# Fitting a nanobody to a spirochaete transcriptional regulator

One arginine stood out on this transcriptional regulator from Spirochaetaceae: projecting from a helix, it paired with two aspartates of the starting nanobody at once.

The target, possibly one domain of the full protein: MVQRFYFIEENEEIAGVYMDREIAREEAVYLKEDHPLDHFKLYSLTMAELENYPDEFDFAEDAGLVQHI

The starting nanobody: QVQLQESGGGLVQAGGSLRLSCAASGNTFIINIEGWYRQAPGKERELVASITSGGSTNYADSVKGRFTISRDNAKNTVYLQMNSLKPEDTAVYYCAADTVYDRATGSLPRLTADYWGQGTQVTVSS

All structures and outcomes here came from computational prediction, and none was confirmed by experiment. Numbering runs sequentially along each chain rather than by an antibody scheme, and residues are the binder's unless marked as the target's.

That arginine was target Arg21, and its partners were Asp98 and Asp114 in CDR3, the third binding loop. The same loop ran along a target strand at Tyr43 and Ser44, while CDR1 rested against the helix. Each step modified the current lead, initially this starting design.

## Step 1: p.Thr105Leu/p.Tyr115Thr

The p.Thr105Leu/p.Tyr115Thr variant was predicted to lose affinity. In CDR3, Thr105 had only grazed target Glu49, and Tyr115 target Arg25. Such light contacts did not explain why the variant could not be placed reliably on the target.

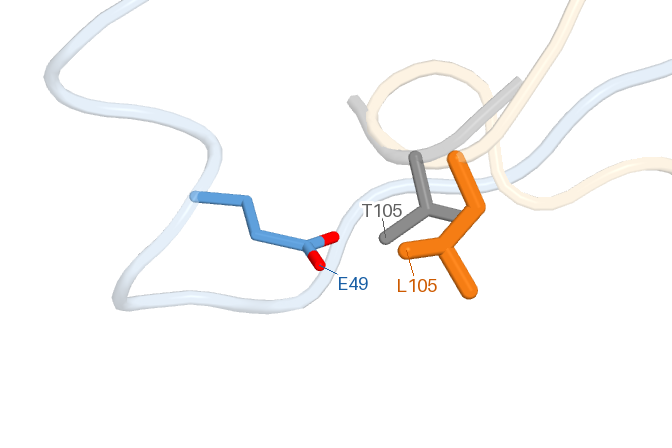
Replacement p.Thr105Leu beside target Glu49, with the old side chain gray, the new one orange and target residues blue. Dashes in these pictures mark polar contacts in a single prediction; some don't hold up in repeat predictions, and the text doesn't count them.

## Step 2: p.Ile30Arg/p.Ser53Arg/p.Thr99Ile/p.Thr112Ser

In this binder, p.Ile30Arg/p.Ser53Arg/p.Thr99Ile/p.Thr112Ser reduced predicted binding. Thr99 had hydrogen-bonded to target Arg25, which an isoleucine side chain cannot do, and the backbone of Thr112 to target Arg21. The new arginines in CDR1 and CDR2 may also have suited this basic surface poorly, but no dependable complex emerged.

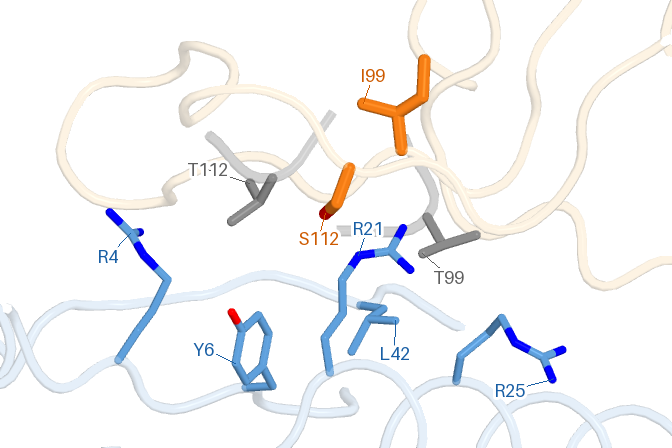
Replacements p.Thr99Ile/p.Thr112Ser with target Arg21, Arg25 and Leu42.

## Step 3: p.Val100Leu/p.Tyr101His

Modelled binding with p.Val100Leu/p.Tyr101His worsened. Val100 in CDR3 had nestled among target Tyr6, Arg21, Leu42, Tyr43 and Ser44, while Tyr101 lay against target Tyr43. Leucine may have crowded that niche, or histidine offered too little surface; the variant's placement was uncertain.

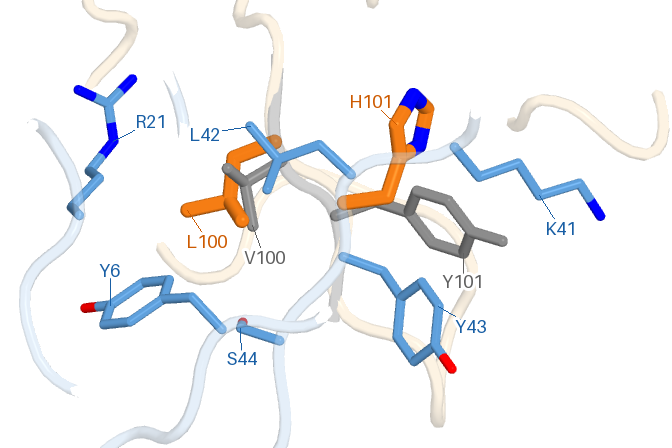
Replacements p.Val100Leu/p.Tyr101His with target Tyr6, Arg21, Leu42 and Tyr43.

## Step 4: p.Asp102Glu/p.Tyr115Asn

For p.Asp102Glu/p.Tyr115Asn, the computed effect on binding was unfavorable. Asp102 had formed a salt bridge with target Arg4 while sitting near target Glu49. A longer acid might have upset that balance, although without a reliable complex, losing the Tyr115 ring was also a possible cause.

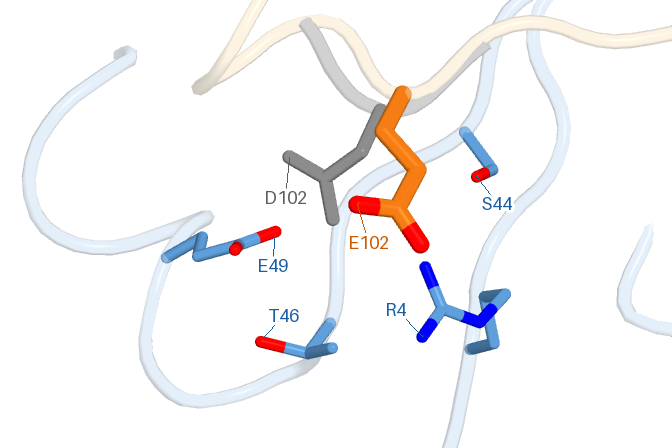
Replacement p.Asp102Glu with target Arg4, Ser44 and Glu49.

## Step 5: p.Arg103Thr/p.Thr112Gly

With p.Arg103Thr/p.Thr112Gly made, binding was expected to be poorer. Arg103 in CDR3 had stretched across target Tyr43, Leu45 and Tyr53 and paired with target Glu56. Threonine lacks both the reach and the charge, and glycine may have loosened the loop. No clear binding position emerged.

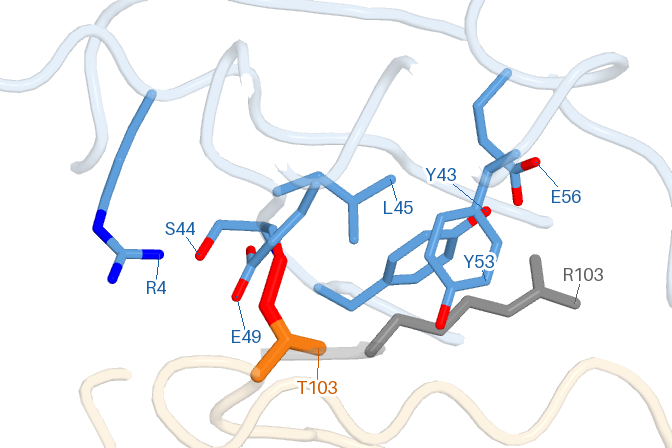
Replacement p.Arg103Thr with target Tyr43, Leu45, Tyr53 and Glu56.

## Step 6: p.Phe29Ala/p.Thr99Ser

The next change was p.Phe29Ala/p.Thr99Ser, and predicted binding stayed about the same. Position 29 in CDR1 traded packing against target Val29 and Lys32 for a backbone hydrogen bond to that lysine. Ser99 still leaned on target Arg25, without threonine's hydrogen bond. The starting design remained the current lead.

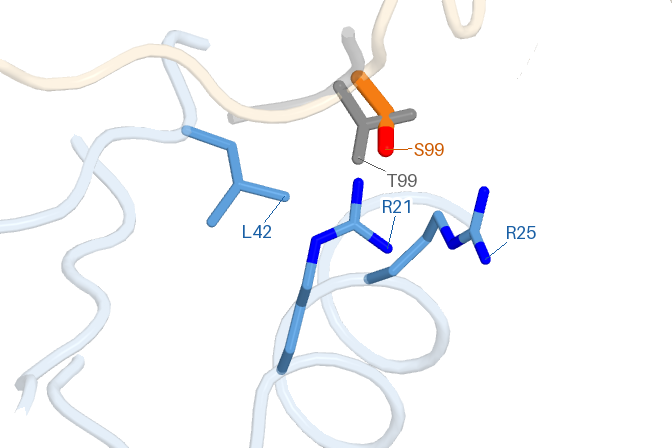
Replacement p.Thr99Ser with target Arg21, Arg25 and Leu42.

## Step 7: p.Thr99Ser/p.Ala104Gly/p.Gly106Asn/p.Arg110Gly

The p.Thr99Ser/p.Ala104Gly/p.Gly106Asn/p.Arg110Gly variant was predicted to gain affinity and became the current lead. Contacts did not explain this: position 99 lost its hydrogen bond, position 104 eased away from target Glu49 and Tyr53, and the other two had no lasting target contact. Perhaps CDR3 adopted its bound shape more easily.

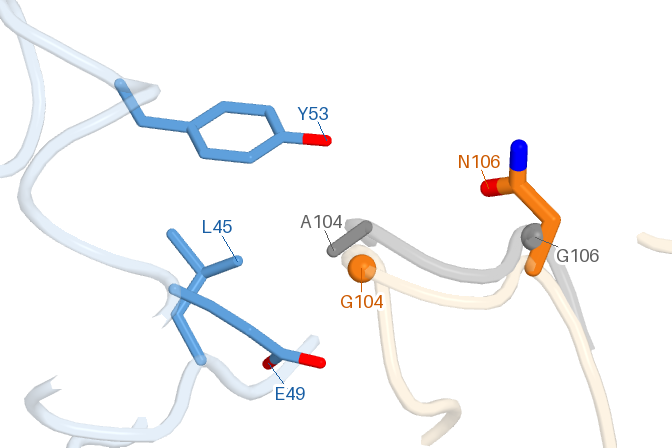
Replacements p.Ala104Gly/p.Gly106Asn with target Leu45, Glu49 and Tyr53.

## Step 8: p.Asn32Asp/p.Thr105Asp

In the current lead, p.Asn32Asp/p.Thr105Asp sharply reduced predicted binding. Asn32 in CDR1 had brushed the target strand from Phe40 to Leu42, and Thr105 lay near target Glu49. Backbone carbonyls and glutamate are plausibly poor neighbors for new negative charges, though no trustworthy complex showed this.

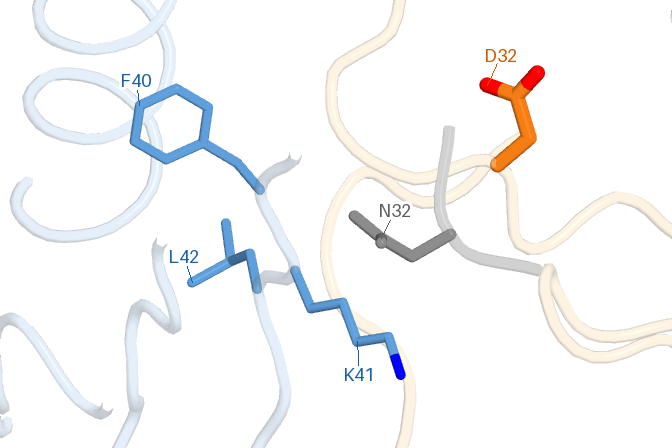
Replacement p.Asn32Asp with target Phe40, Lys41 and Leu42.

## Step 9: p.Ser53Val/p.Asp98Lys/p.Asp102Glu/p.Asp114Pro

Modelled binding with p.Ser53Val/p.Asp98Lys/p.Asp102Glu/p.Asp114Pro worsened greatly. Both acidic partners of target Arg21 disappeared, one turning positive, and the partner of target Arg4 grew longer. Disrupted charge pairing was a likely reason that the variant found no convincing position.

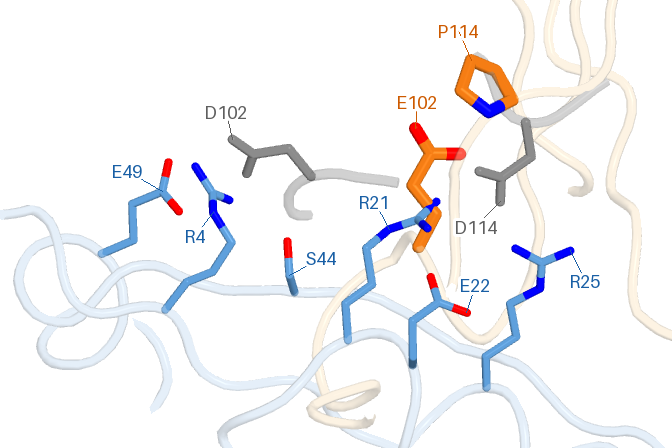
Replacements p.Asp102Glu/p.Asp114Pro, laid onto the earlier design's pose, with target Arg4, Arg21 and Arg25.

## Step 10: p.Asp98Gly/p.Asp102Ala

For p.Asp98Gly/p.Asp102Ala, the computed effect on binding was strongly unfavorable. Neither new residue could maintain the salt bridges to target Arg21 and Arg4, and the complex became uncertain. This suggested that at least one of these acids mattered, without revealing which.

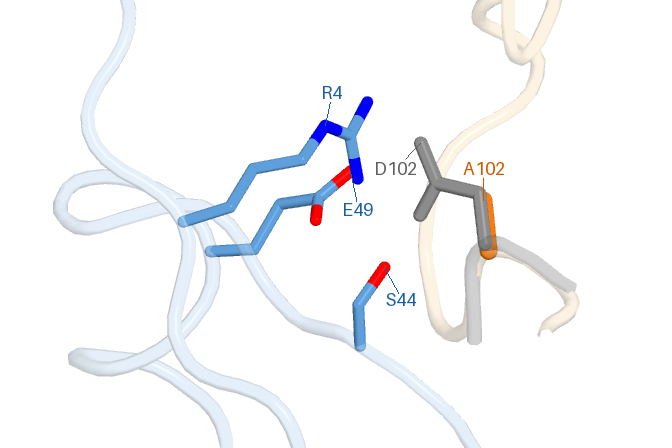
Replacement p.Asp102Ala with target Arg4, Ser44 and Glu49.

## Step 11: p.Ile30Trp/p.Gly104Asn

With p.Ile30Trp/p.Gly104Asn made, binding was expected to be comparable. Where contact had been faint, Trp30 covered target Ala28, Val29 and Lys32, and Asn104 hydrogen-bonded to target Glu49 and Tyr53. These additions brought no clear net benefit, so neither replacement was kept.

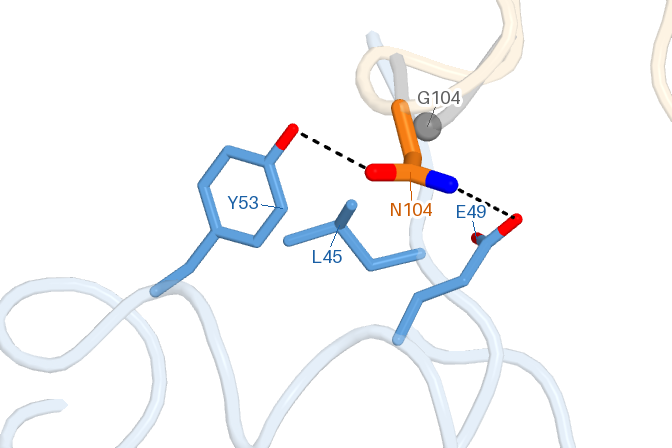
Replacement p.Gly104Asn with target Leu45, Glu49 and Tyr53.

## Step 12: p.Phe29Lys/p.Thr112Glu

The binder next received p.Phe29Lys/p.Thr112Glu, and the predicted outcome was a steep decline. Phe29 had rested on target Lys32, while Thr112 no longer made lasting contact. Since alanine had been tolerated at position 29 in step 6, the new charges were likelier causes than the missing ring, but the geometry was unresolved.

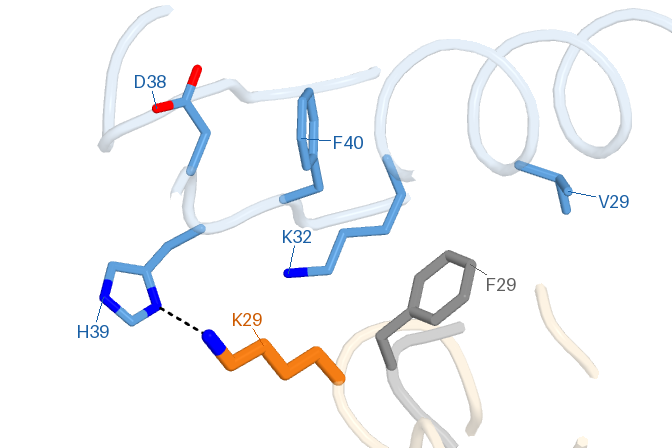
Replacement p.Phe29Lys with target Val29, Lys32 and Phe40.

## Step 13: p.Phe29His/p.Asp98Asn/p.Tyr101Asp/p.Arg103Lys

The p.Phe29His/p.Asp98Asn/p.Tyr101Asp/p.Arg103Lys variant was predicted to lose much of its affinity. It neutralized a partner of target Arg21, removed a ring lying against target Tyr43, and exchanged arginine's broad hydrogen-bonding tip for lysine's amine. Any of these could have contributed, and no reliable complex separated them.

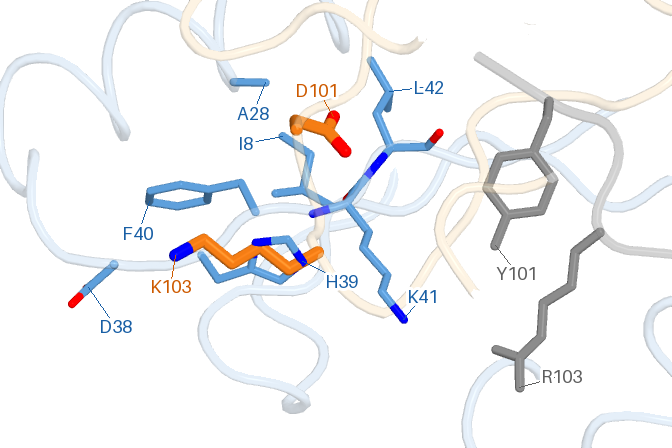
Replacements p.Tyr101Asp/p.Arg103Lys, laid onto the earlier design's pose, with target His39, Phe40, Lys41 and Leu42.

## Step 14: p.Ser53Gln/p.Leu108Phe

In this binder, p.Ser53Gln/p.Leu108Phe greatly boosted predicted binding, and both replacements joined the current lead. Ser53 in CDR2 had scarcely reached target Lys41; the longer glutamine hydrogen-bonded to target His39 and the backbone of target Phe40. Asn32 also gained a hydrogen bond to the backbone of target Leu42. Phe108 made no lasting target contact but may have helped shape CDR3.

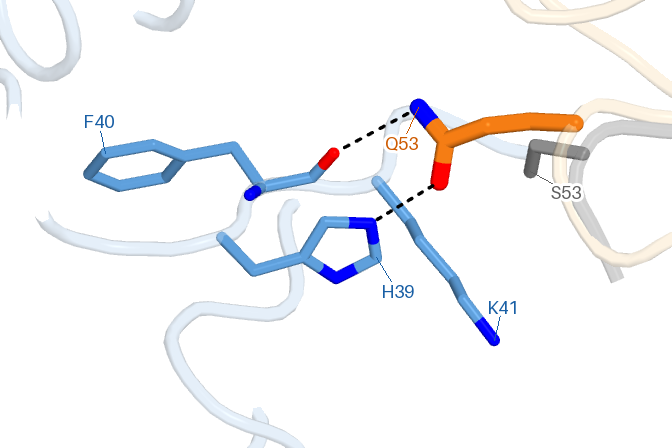
Replacement p.Ser53Gln with target His39, Phe40 and Lys41.

## Step 15: p.Asp98Leu/p.Val100Ile/p.Tyr101Phe/p.Tyr115Val

Modelled binding with p.Asp98Leu/p.Val100Ile/p.Tyr101Phe/p.Tyr115Val worsened severely. Leucine could not preserve the salt bridge from Asp98 to target Arg21, and isoleucine added bulk at the closely surrounded position 100. Both were plausible causes, but the variant's position was too uncertain to assign blame.

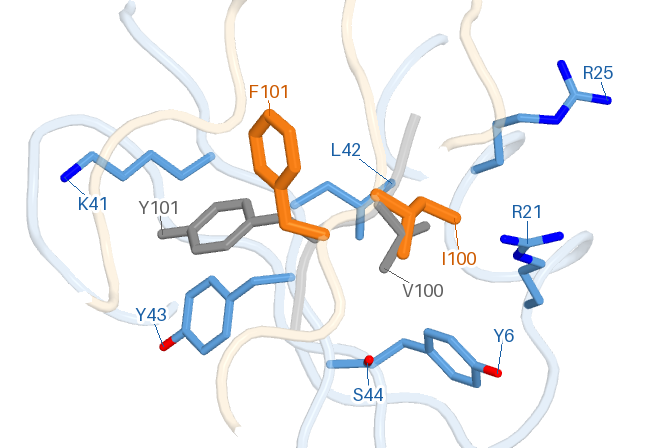
Replacements p.Val100Ile/p.Tyr101Phe with target Tyr6, Arg21, Leu42 and Tyr43.

## Step 16: p.Ser56Gly/p.Leu111Gly

The change was p.Ser56Gly/p.Leu111Gly, and the predicted outcome was an improvement, so both were kept. Neither position, in CDR2 and CDR3 respectively, touched the target consistently before or after, and Gln53 lost its bond to target Phe40. The contacts left the gain unexplained, though glycine may have relieved loop strain.

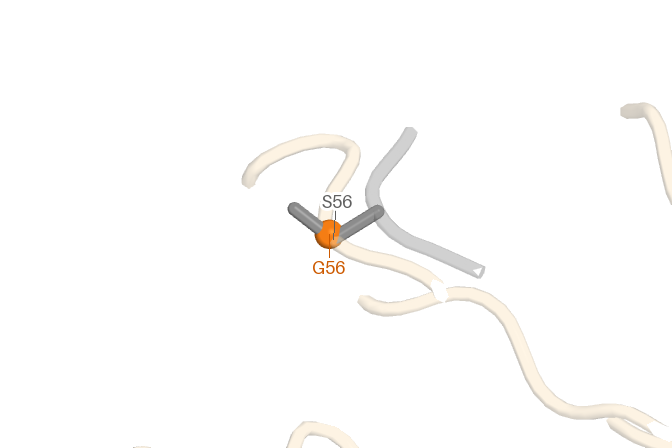
Replacement p.Ser56Gly, with no target residue close enough to draw.

## What this target wants

The best design came from step 16 and was predicted to bind far better than the start. It carried p.Ser53Gln/p.Ser56Gly/p.Thr99Ser/p.Ala104Gly/p.Gly106Asn/p.Leu108Phe/p.Arg110Gly/p.Leu111Gly.

Its sequence: QVQLQESGGGLVQAGGSLRLSCAASGNTFIINIEGWYRQAPGKERELVASITQGGGTNYADSVKGRFTISRDNAKNTVYLQMNSLKPEDTAVYYCAADSVYDRGTNSFPGGTADYWGQGTQVTVSS

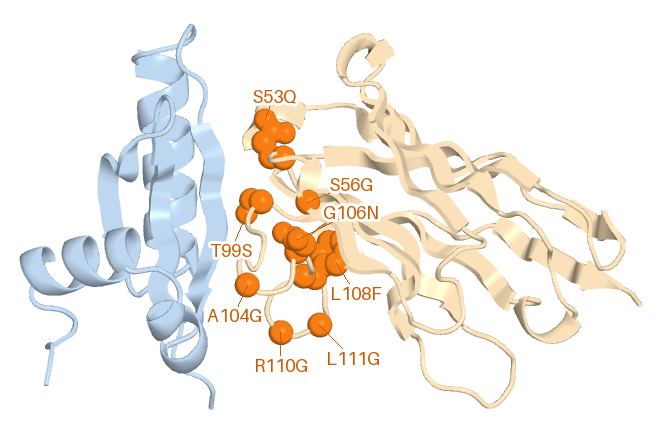
The final complex, with the target pale blue, the binder pale orange and side chains that differ from the start as orange spheres.

The predictions favored an intact CDR3 core: aspartates at 98 and 114 for target Arg21 and at 102 for target Arg4, a compact valine at 100, tyrosine at 101 against target Tyr43, and arginine at 103 reaching target Glu56. Backbone hydrogen bonds from positions 101 and 103 fastened the loop to the target strand. Beside that core, they favored neutral amides at 32 and 53, meeting target Leu42 and His39, and glycines at several loop positions with little or no target contact.

They disfavored variants that removed the core acids, enlarged Val100, replaced Arg103, or added charge at positions 29, 30, 32, 53, 105 or 112. Because every replacement was tried alongside others, these preferences were inferred from combinations.